# Changes to a minibinder against a gammaproteobacterial phosphoesterase

Target phosphoesterase: MRIVILADTHGYLDPRIADHARGADWVIHAGDVGADVAAACGALGERLQIVAGNNDPADCPWPARAEIDLPGGTLAIMHGHQWPARVRHDRLRAYFAGARAIVLGHSHRRVLDTETTPWLINPGAAGKSRAFGGPSYVELIARDHDWQITPHVFTPRSRMRGR

Starting minibinder, 81 residues: MYEEVLERYEKIVEEMKKNPPDEEVIKRAQEAVEKAKEVLAKYISRLPLTPEENYKIAKALVDLWELIQEYKKKLEEKLKQ

Here is the predicted structure of the unmutated complex.
């Protein structure tokens, strides 16, 4: 099963990331979606999971957390704004102790920590981000006996004229 | 998880019934609440959910949310008169 993991679009989903998401078996959005991206997520079809971030409306239809049963284990998703940065990773691991991996967002910083279970996966920001090398997402290949994650980072689209 | 979202929307729909400027939207929202309850009850004991199970609940809540937004828009237009 091929899963595209993205977050922190803040109203803009990078088209190169959108292209890769269309081919996925499942798409995870770890929060801070923004109104225009919420509408565009309907175009990604029925294979989409979103959780609410701190900048999403209080009345949005997205849960604060999710746990999804995948081949090989449970993927947990939570934006992570619920805890201060210093304790966030430890709190997430305690909260989702039974998960194989935890997806978060909020910091816009990519994190691929596979040294300890549950893994921690922050895909970075998939929108108009110039931080941390540019917009990014993470690909998860989930099999009954093996999980593999691959980050994908794109050149920032600040030079969009004529492109 | 989704229970908190559904509880929040159920409360909103009950408040809409007290001030029903558009009874058709309220009727559809009431039906959507019952559908979302049915879908959630079918899967609530199966945590963690498969992606397909999770989608069904999320879709039901998105449909309900869209009806609530339609009502809020109609109420705003009425209050501007």
């Amino acid at each position: 099963m091929r899963i595209v993991i993205l977050a922190d679009t803040h109203g803009y989903l990078d088209p190169r990331i959108a292209d890769h998401a269309r081919g996925a078996d499942w798409v995870i959005h770890a929060g801070d979606v923004g109104a225009d991206v919420a509408a565009a997520c309907g175009a990604l079809g029925e294979r989409l999971q979103i959780v609410a971030g701190n900048n999403d409306p209080a009345d949005c239809p997205w849960p604060a957390r999710a746990e999804i049963d995948l081949p090989g284990g449970t993927l947990a998703i939570m934006h992570g704004h619920q805890w201060p940065a210093r304790v966030r990773h430890d709190r997430l691991r305690a909260y989702f102790a039974g998960a194989r991996a935890i997806v978060l967002g909020h910091s816009h910083r990519r994190v691929l920590d596979t040294e300890t279970t549950p893994w921690l996966i922050n895909p970075g920001a998939a929108g108009k981000s110039r931080a941390f090398g540019g917009p990014s997402y993470v690909e998860l290949i989930a099999r009954d006996h093996d999980w593999q994650i691959t980050p994908h980072v794109f050149t920032p689209r600040s030079r969009m004229r004529g492109r | 998880m989704y229970e908190e979202v559904l509880e929040r929307y159920e409360k909103i729909v009950e408040e809409m019934k007290k001030n029903p400027p558009d009874e058709e939207v309220i009727k559809r929202a009431q039906e959507a609440v019952e559908k979302a309850k049915e879908v959630l009850a079918k899967y609530i004991s199966r945590l963690p959910l498969t992606p397909e199970e999770n989608y069904k609940i999320a879709k039901a809540l998105v449909d309900l949310w869209e009806l609530i937004q339609e009502y809020k828009k109609k109420l705003e237009e009425k209050l501007k008169q």

The site on the target combined a loop running from Ala58 to Pro63 with strand residues including Trp26, Gln49 and Asp69. The binder met it with helices 1 and 3 and the loop preceding helix 3. All structures and binding outcomes here were computed, not measured.

Each mutant was built on the baseline, the best design up to that point, and compared with it. Every change was to a binder residue.

## 1. Arg8Trp/Pro48Asn/Thr50Tyr

Arg8, in helix 1, hydrogen-bonded to the target backbone at Ala58 and Cys60. In the binder's loop, Pro48 rested against target Glu67, Asp69 and Thr74, while Thr50 grazed that same aspartate. Predicted recognition of the target was far poorer in this mutant. No reliable pose emerged, though losing the arginine's hydrogen bonds may have contributed.

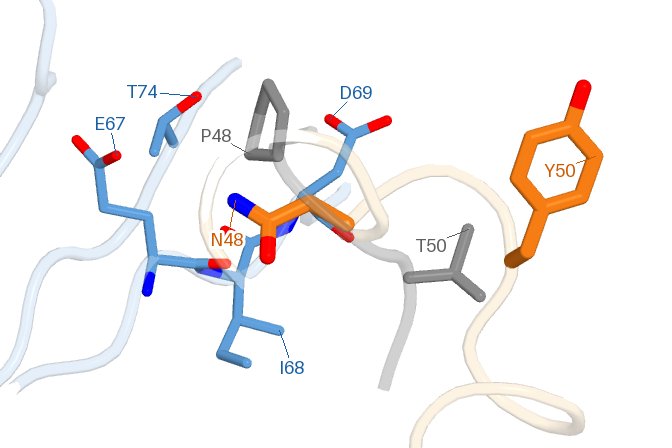
Pro48Asn/Thr50Tyr overlaid on the earlier pose near target Glu67, Asp69 and Thr74, with old side chains gray, new ones orange and target residues blue. Each close-up shows one of several predicted models, with close polar atoms joined by dashes; the text goes by what most predictions agree on, which may be fewer bonds.

## 2. Met1Gln/Pro48Ile

The binder's Met1 lay against target Ala66, and Pro48 against target Glu67, Asp69 and Thr74. Taking on both changes brought a predicted loss of binding. The new contacts were uncertain; a more polar first residue or a branched side chain in the loop could have fitted less well.

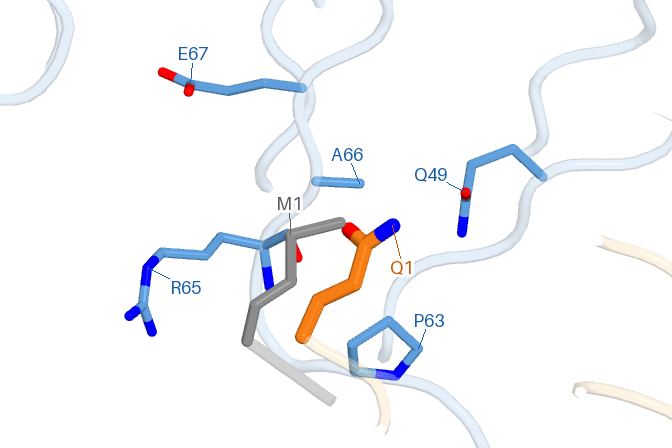
Met1Gln beside target Pro63, Arg65 and Ala66.

## 3. Leu49Met/Pro51Val

Leu49 shared a backbone-to-backbone hydrogen bond with target Asp69, and Pro51, early in helix 3, sat against target Trp26. By the model's reckoning, this mutant was a much weaker binder than the baseline. It could not be placed reliably. Proline often suits the start of a helix, so valine may have disturbed the local shape.

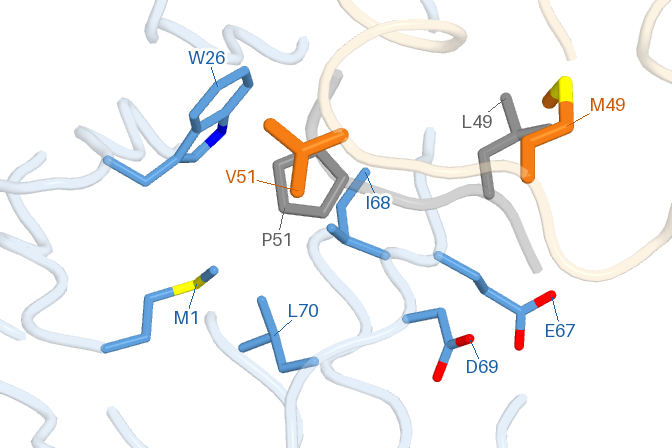
Leu49Met/Pro51Val overlaid on the earlier pose near target Trp26 and Asp69.

## 4. Leu49Phe/Tyr55Leu/Gln69Arg

Leu49 bonded through its backbone to target Asp69. Along helix 3, Tyr55 leaned on target Glu46 and Gln69 hydrogen-bonded to target Asp59. Computed binding showed a large loss relative to the baseline. Without a dependable pose, the cause could not be assigned.

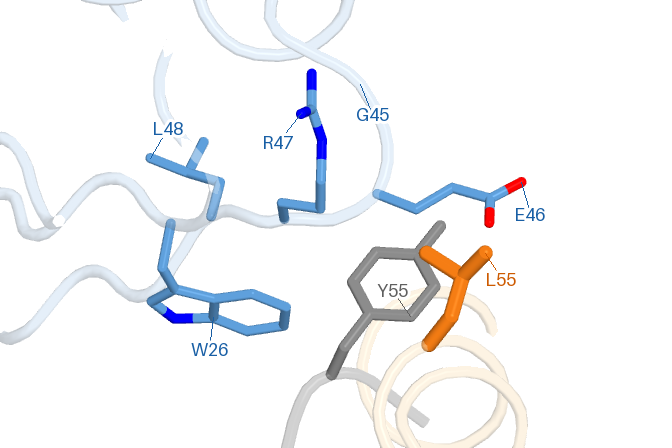
Tyr55Leu overlaid on the earlier pose near target Trp26, Glu46 and Arg47.

## 5. Arg8Lys/Tyr9Leu/Val62Tyr

Arg8 and Tyr9 hydrogen-bonded to the backbone of the target loop, and both Tyr9 and Val62 contacted target Pro61. Modelled recognition was much poorer, and the binding geometry was unresolved. Lysine may not have reproduced arginine's spread of hydrogen bonds, and tyrosine at position 62 may have been too bulky.

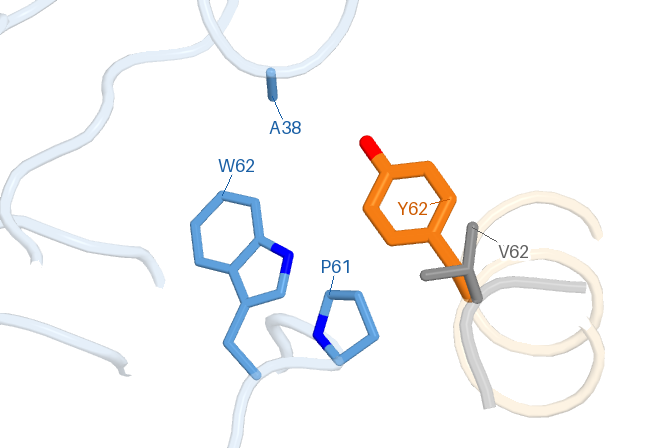
Val62Tyr overlaid on the earlier pose near target Ala38, Pro61 and Trp62.

## 6. Arg8Ala/Asn54Arg

Arg8 held the target backbone at Ala58 and Cys60, while Asn54 hydrogen-bonded to target Gln49 and touched target Ile68. With these changes, the binder was expected to suffer a large loss of binding. No convincing pose was found. Alanine cannot form side-chain hydrogen bonds, and a long arginine may have crowded the asparagine's place.

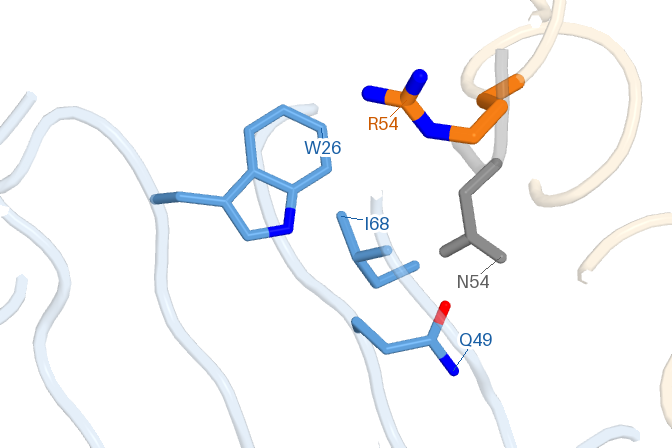
Asn54Arg overlaid on the earlier pose near target Trp26, Gln49 and Ile68.

## 7. Leu47Pro/Pro48Ala

In the binder's loop, Leu47 had no consistent target contact, whereas Pro48 met target Glu67, Asp69 and Thr74. The model rated this mutant a stronger binder, and it became the baseline.

Pro47 also made no lasting contact, Ala48 retained only target Asp69, and binder Trp65 lost its packing against target Cys60. The contacts therefore did not explain the gain. Moving the proline back one position may have given the loop a more suitable shape.

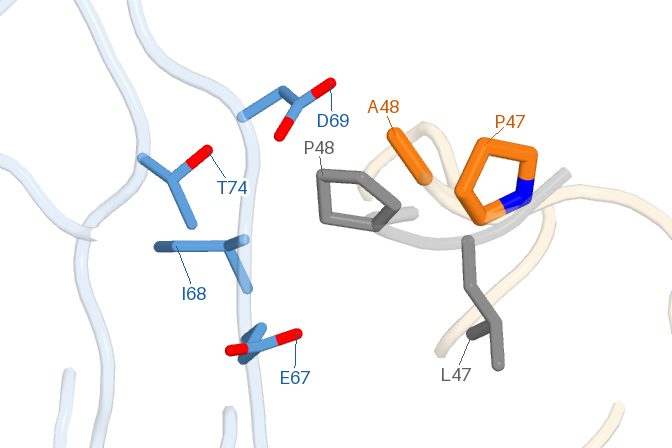
Leu47Pro/Pro48Ala with target Glu67, Asp69 and Thr74.

## 8. Val5Thr/Ile12Val/Asn54Asp

Val5 nestled against target Pro61 and Pro63, and Ile12 brushed target Asp59. Asn54 now contacted target Trp26 and hydrogen-bonded to the target backbone at Leu48. Predicted binding fell far below the baseline, with no trustworthy pose. Threonine added polarity at a nonpolar contact and aspartate removed a hydrogen-bond donor; either could have been costly.

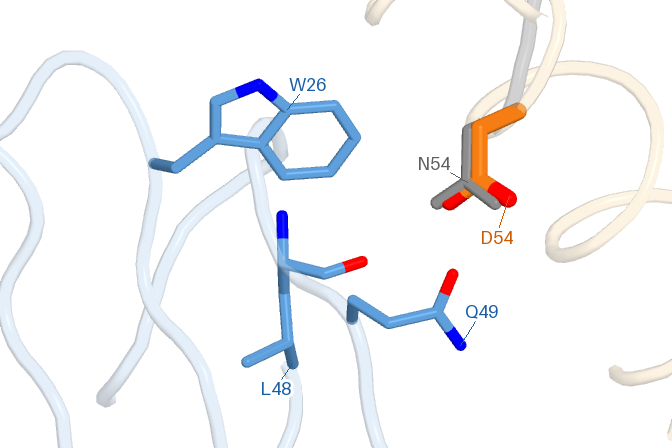
Asn54Asp overlaid on the earlier pose near target Trp26, Leu48 and Gln49.

## 9. Tyr2Phe/Tyr9Lys/Val62Met

Tyr2 hydrogen-bonded to target Gln49 and lay on target Pro63. Tyr9 bonded to the target backbone at Asp59 and Cys60 and, like Val62, touched target Pro61. Recognition was predicted to be far poorer. The new contacts could not be established, but the missing hydroxyl at position 2 and the longer side chain at 62 were plausible causes.

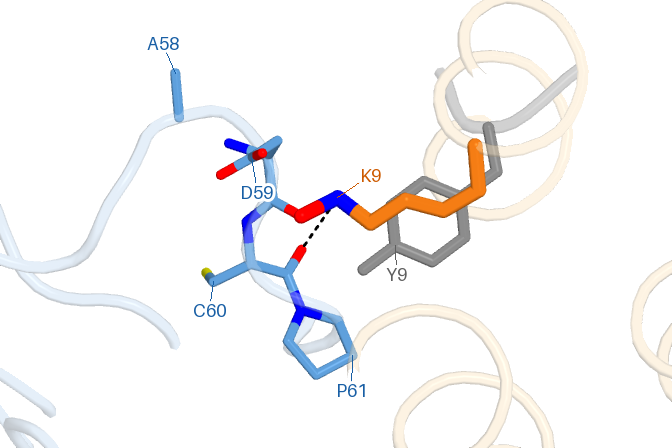
Tyr9Lys beside target Asp59, Cys60 and Pro61.

## 10. Tyr2Ala/Arg8Val

Tyr2 engaged target Gln49 and Pro63, and Arg8 the backbone of the target loop. Adopting both changes led to a steep loss of computed binding and an uncertain pose. Neither replacement has a hydrogen-bonding side chain, so helix 1 probably lost much of its hold.

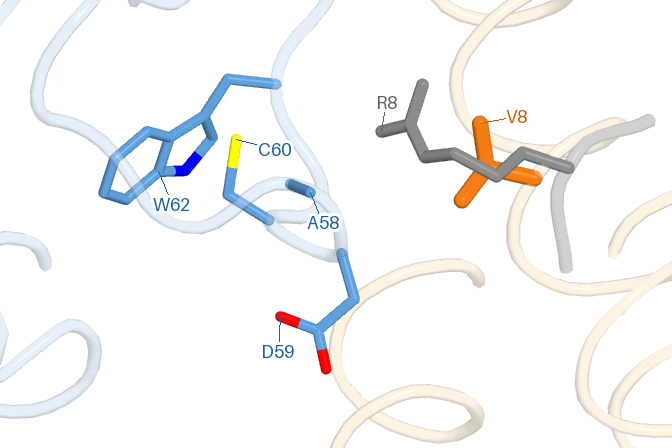
Arg8Val overlaid on the earlier pose near target Ala58, Asp59 and Cys60.

## 11. Tyr9Leu/Ala58Ile/Glu66Met

Tyr9 bonded to the target backbone at Asp59 and Cys60 and packed against target Asp59 and Pro61. The binder's Ala58 and Glu66, both in helix 3, had no persistent target contacts. In the model's estimate, this mutant was a far stronger binder, and all three changes entered the baseline.

Leu9 only skimmed target Asp59 and Pro61, Ile58 lightly touched target Leu48, Gln49 and Trp62, and Met66 settled against target Ala38. Elsewhere, Arg8 gained a hydrogen bond to the backbone of target Asp59, Asn54 regained its bond to target Gln49, and Val62 reached target Val37.

A broader nonpolar face on helix 3 probably suited these mostly hydrophobic partners, although no change was tested alone. Tyr9Leu had also appeared in mutant 5, showing that a poor combination need not rule out each of its changes.

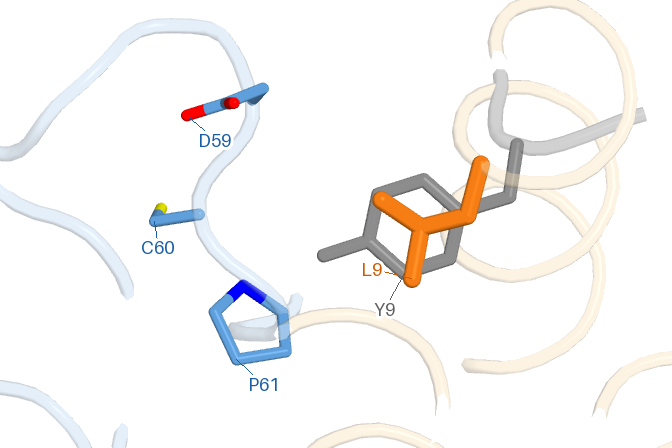
Tyr9Leu beside target Asp59, Cys60 and Pro61.

## 12. Glu52Asn/Lys72Leu

Both residues formed salt bridges from helix 3, Glu52 with target Arg47 and Lys72 with target Asp59. The binding prediction was a large loss relative to the baseline.

Asn52 had no stable contact, Leu72 scarcely reached target Asp59, and the binder shifted. Its Met1 left target Ala66 for target Leu48 and Gln49, Val5 picked up target Trp62, and Tyr2 lost target Gln49 and Pro63. One or both salt bridges had likely helped keep the binder aligned.

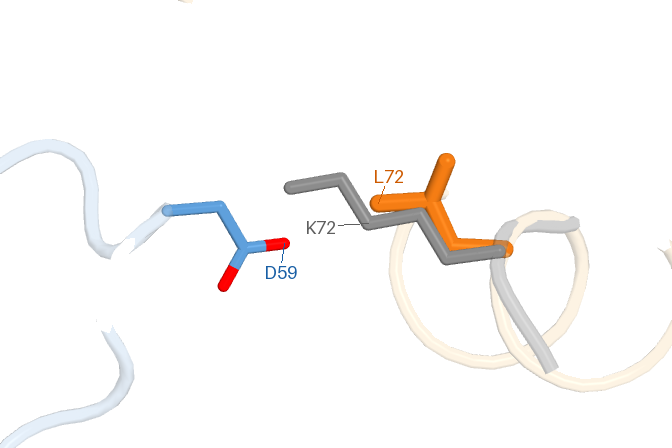
Lys72Leu near target Asp59, with the old binder overlaid on the new pose.

## 13. Met1Ser/Ile58Ala

The binder's Met1 lay across target Pro63, Arg65 and Ala66, and Ile58 grazed target Leu48, Gln49 and Trp62. Computed recognition was much poorer in this mutant, and no clear pose emerged. Both changes removed nonpolar bulk, which may have loosened the packing.

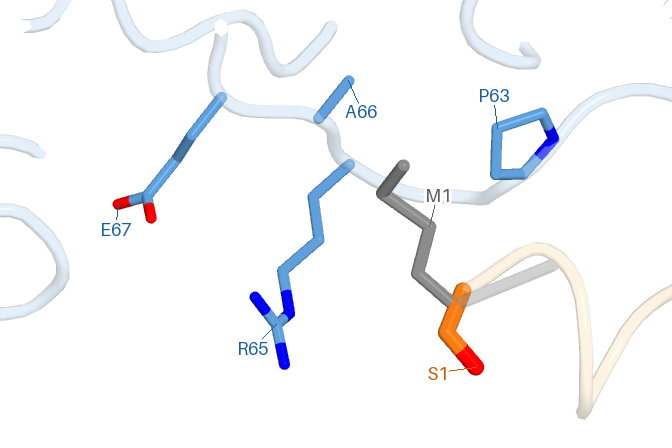
Met1Ser overlaid on the earlier pose near target Pro63, Arg65 and Ala66.

## 14. Tyr55Phe/Ile58Ala

Tyr55 rested on target Glu46, and Ile58 made light contact with target Leu48, Gln49 and Trp62. Taking on this pair produced a large predicted loss, with the geometry left in doubt. Ile58Ala had now featured in two large losses, suggesting that isoleucine mattered more than its slight contacts implied, though a second change accompanied it each time.

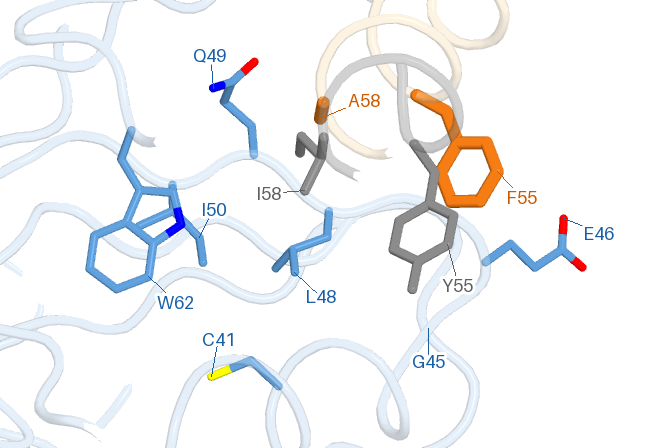
Tyr55Phe/Ile58Ala with target Glu46, Leu48, Gln49 and Trp62.

## 15. Arg8Glu/Glu52Arg

Arg8 bonded to the target backbone from Ala58 to Cys60, and Glu52 paired with target Arg47. The model judged this mutant a far weaker binder than the baseline and could not place it reliably. The reversed charges may have brought repulsion, between Glu8 and target Asp59 or between Arg52 and target Arg47.

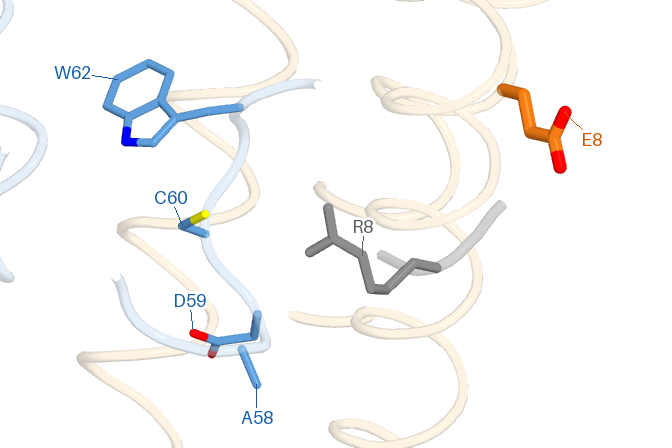
Arg8Glu overlaid on the earlier pose near target Ala58, Asp59 and Cys60.

## 16. Val62Tyr/Trp65Ile

Val62 sat among target Val37, Cys41, Pro61 and Trp62. Trp65 covered target Val37, Asp59, Cys60 and Pro61, and hydrogen-bonded to the aspartate's backbone and side chain. Modelled binding dropped far below the baseline. The pose was unresolved, but tyrosine may have overfilled the valine's space, and isoleucine offered neither the broad ring nor the hydrogen-bond donor of tryptophan.

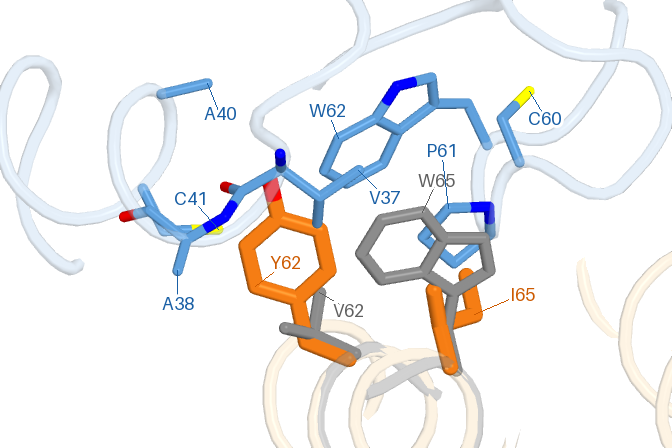
Val62Tyr/Trp65Ile overlaid on the earlier pose near target Val37, Cys41, Pro61 and Trp62.

## 17. Pro51Asp/Asn54Met/Trp65Glu

Pro51 touched target Trp26 and Arg47, Asn54 bonded to target Leu48 and Gln49, and Trp65 covered the target loop around Asp59. Predicted recognition was far poorer, with no dependable pose. Methionine could not supply the amide's hydrogen bonds, and Glu65 may have been repelled by target Asp59.

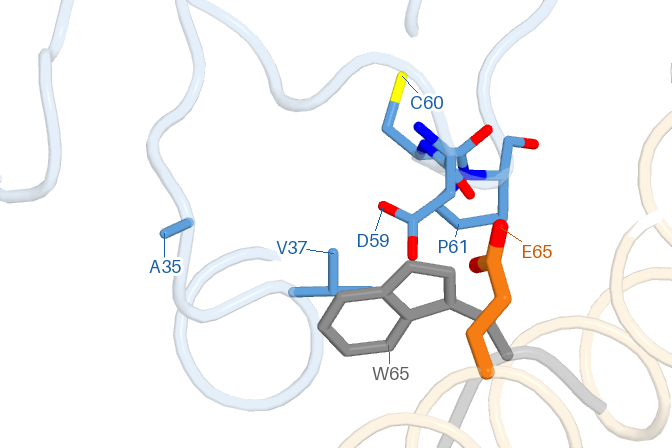
Trp65Glu overlaid on the earlier pose near target Val37, Asp59 and Pro61.

## 18. Met1Arg/Tyr2Asp

The binder's Met1 contacted target Pro63, Arg65 and Ala66, and Tyr2 engaged target Gln49 and Pro63. With both changes, the expected result was a large loss of binding. The new contacts were uncertain, but charged side chains probably suited the nonpolar surface of target Pro63 poorly.

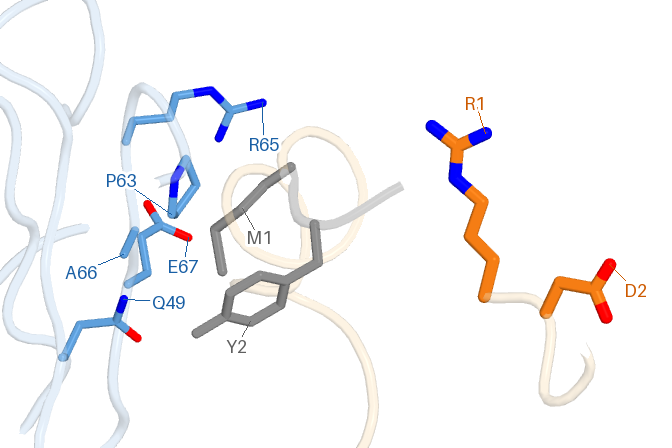
Met1Arg/Tyr2Asp overlaid on the earlier pose near target Gln49, Pro63 and Arg65.

## The best design and what the target wants

The best design was mutant 11, which carried Tyr9Leu/Leu47Pro/Pro48Ala/Ala58Ile/Glu66Met. It was predicted to bind far better than the starting design, and its interface was modelled with confidence.

Final sequence: MYEEVLERLEKIVEEMKKNPPDEEVIKRAQEAVEKAKEVLAKYISRPALTPEENYKIIKALVDLWMLIQEYKKKLEEKLKQ

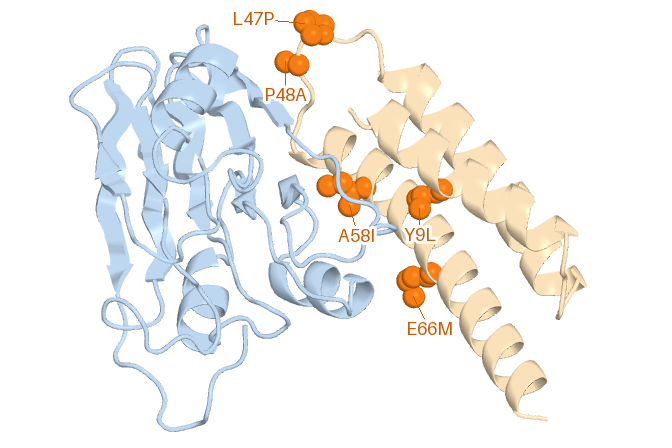
The whole final complex, with the target pale blue, the binder pale orange and side chains that differ from the start as orange spheres.

Because every mutant combined changes, the preferences at single positions remain inferences. Around the target's Ala58 to Pro63 loop, the predictions favored hydrogen-bond donors at binder Arg8, Trp65 and Gln69, with nonpolar packing from binder Met1, Tyr2, Val5, the Trp65 ring and a compact Val62. They also favored extending the hydrophobic face of helix 3 with Ile58 and Met66, alongside which leucine could replace Tyr9.

Near target Trp26, Glu46 and Gln49, the favored design kept packing from binder Pro51 and Tyr55 and neutral hydrogen-bonding groups at Tyr2 and Asn54, with Pro47 and Ala48 in its loop. It also kept an acid at position 52 facing target Arg47 and a base at 72 facing target Asp59.

The predictions disfavored combinations that removed or reversed those charges, replaced binder Arg8, Asn54 or Trp65, enlarged Val62, shrank Ile58, or put more polar side chains at the binder's N-terminal packing positions.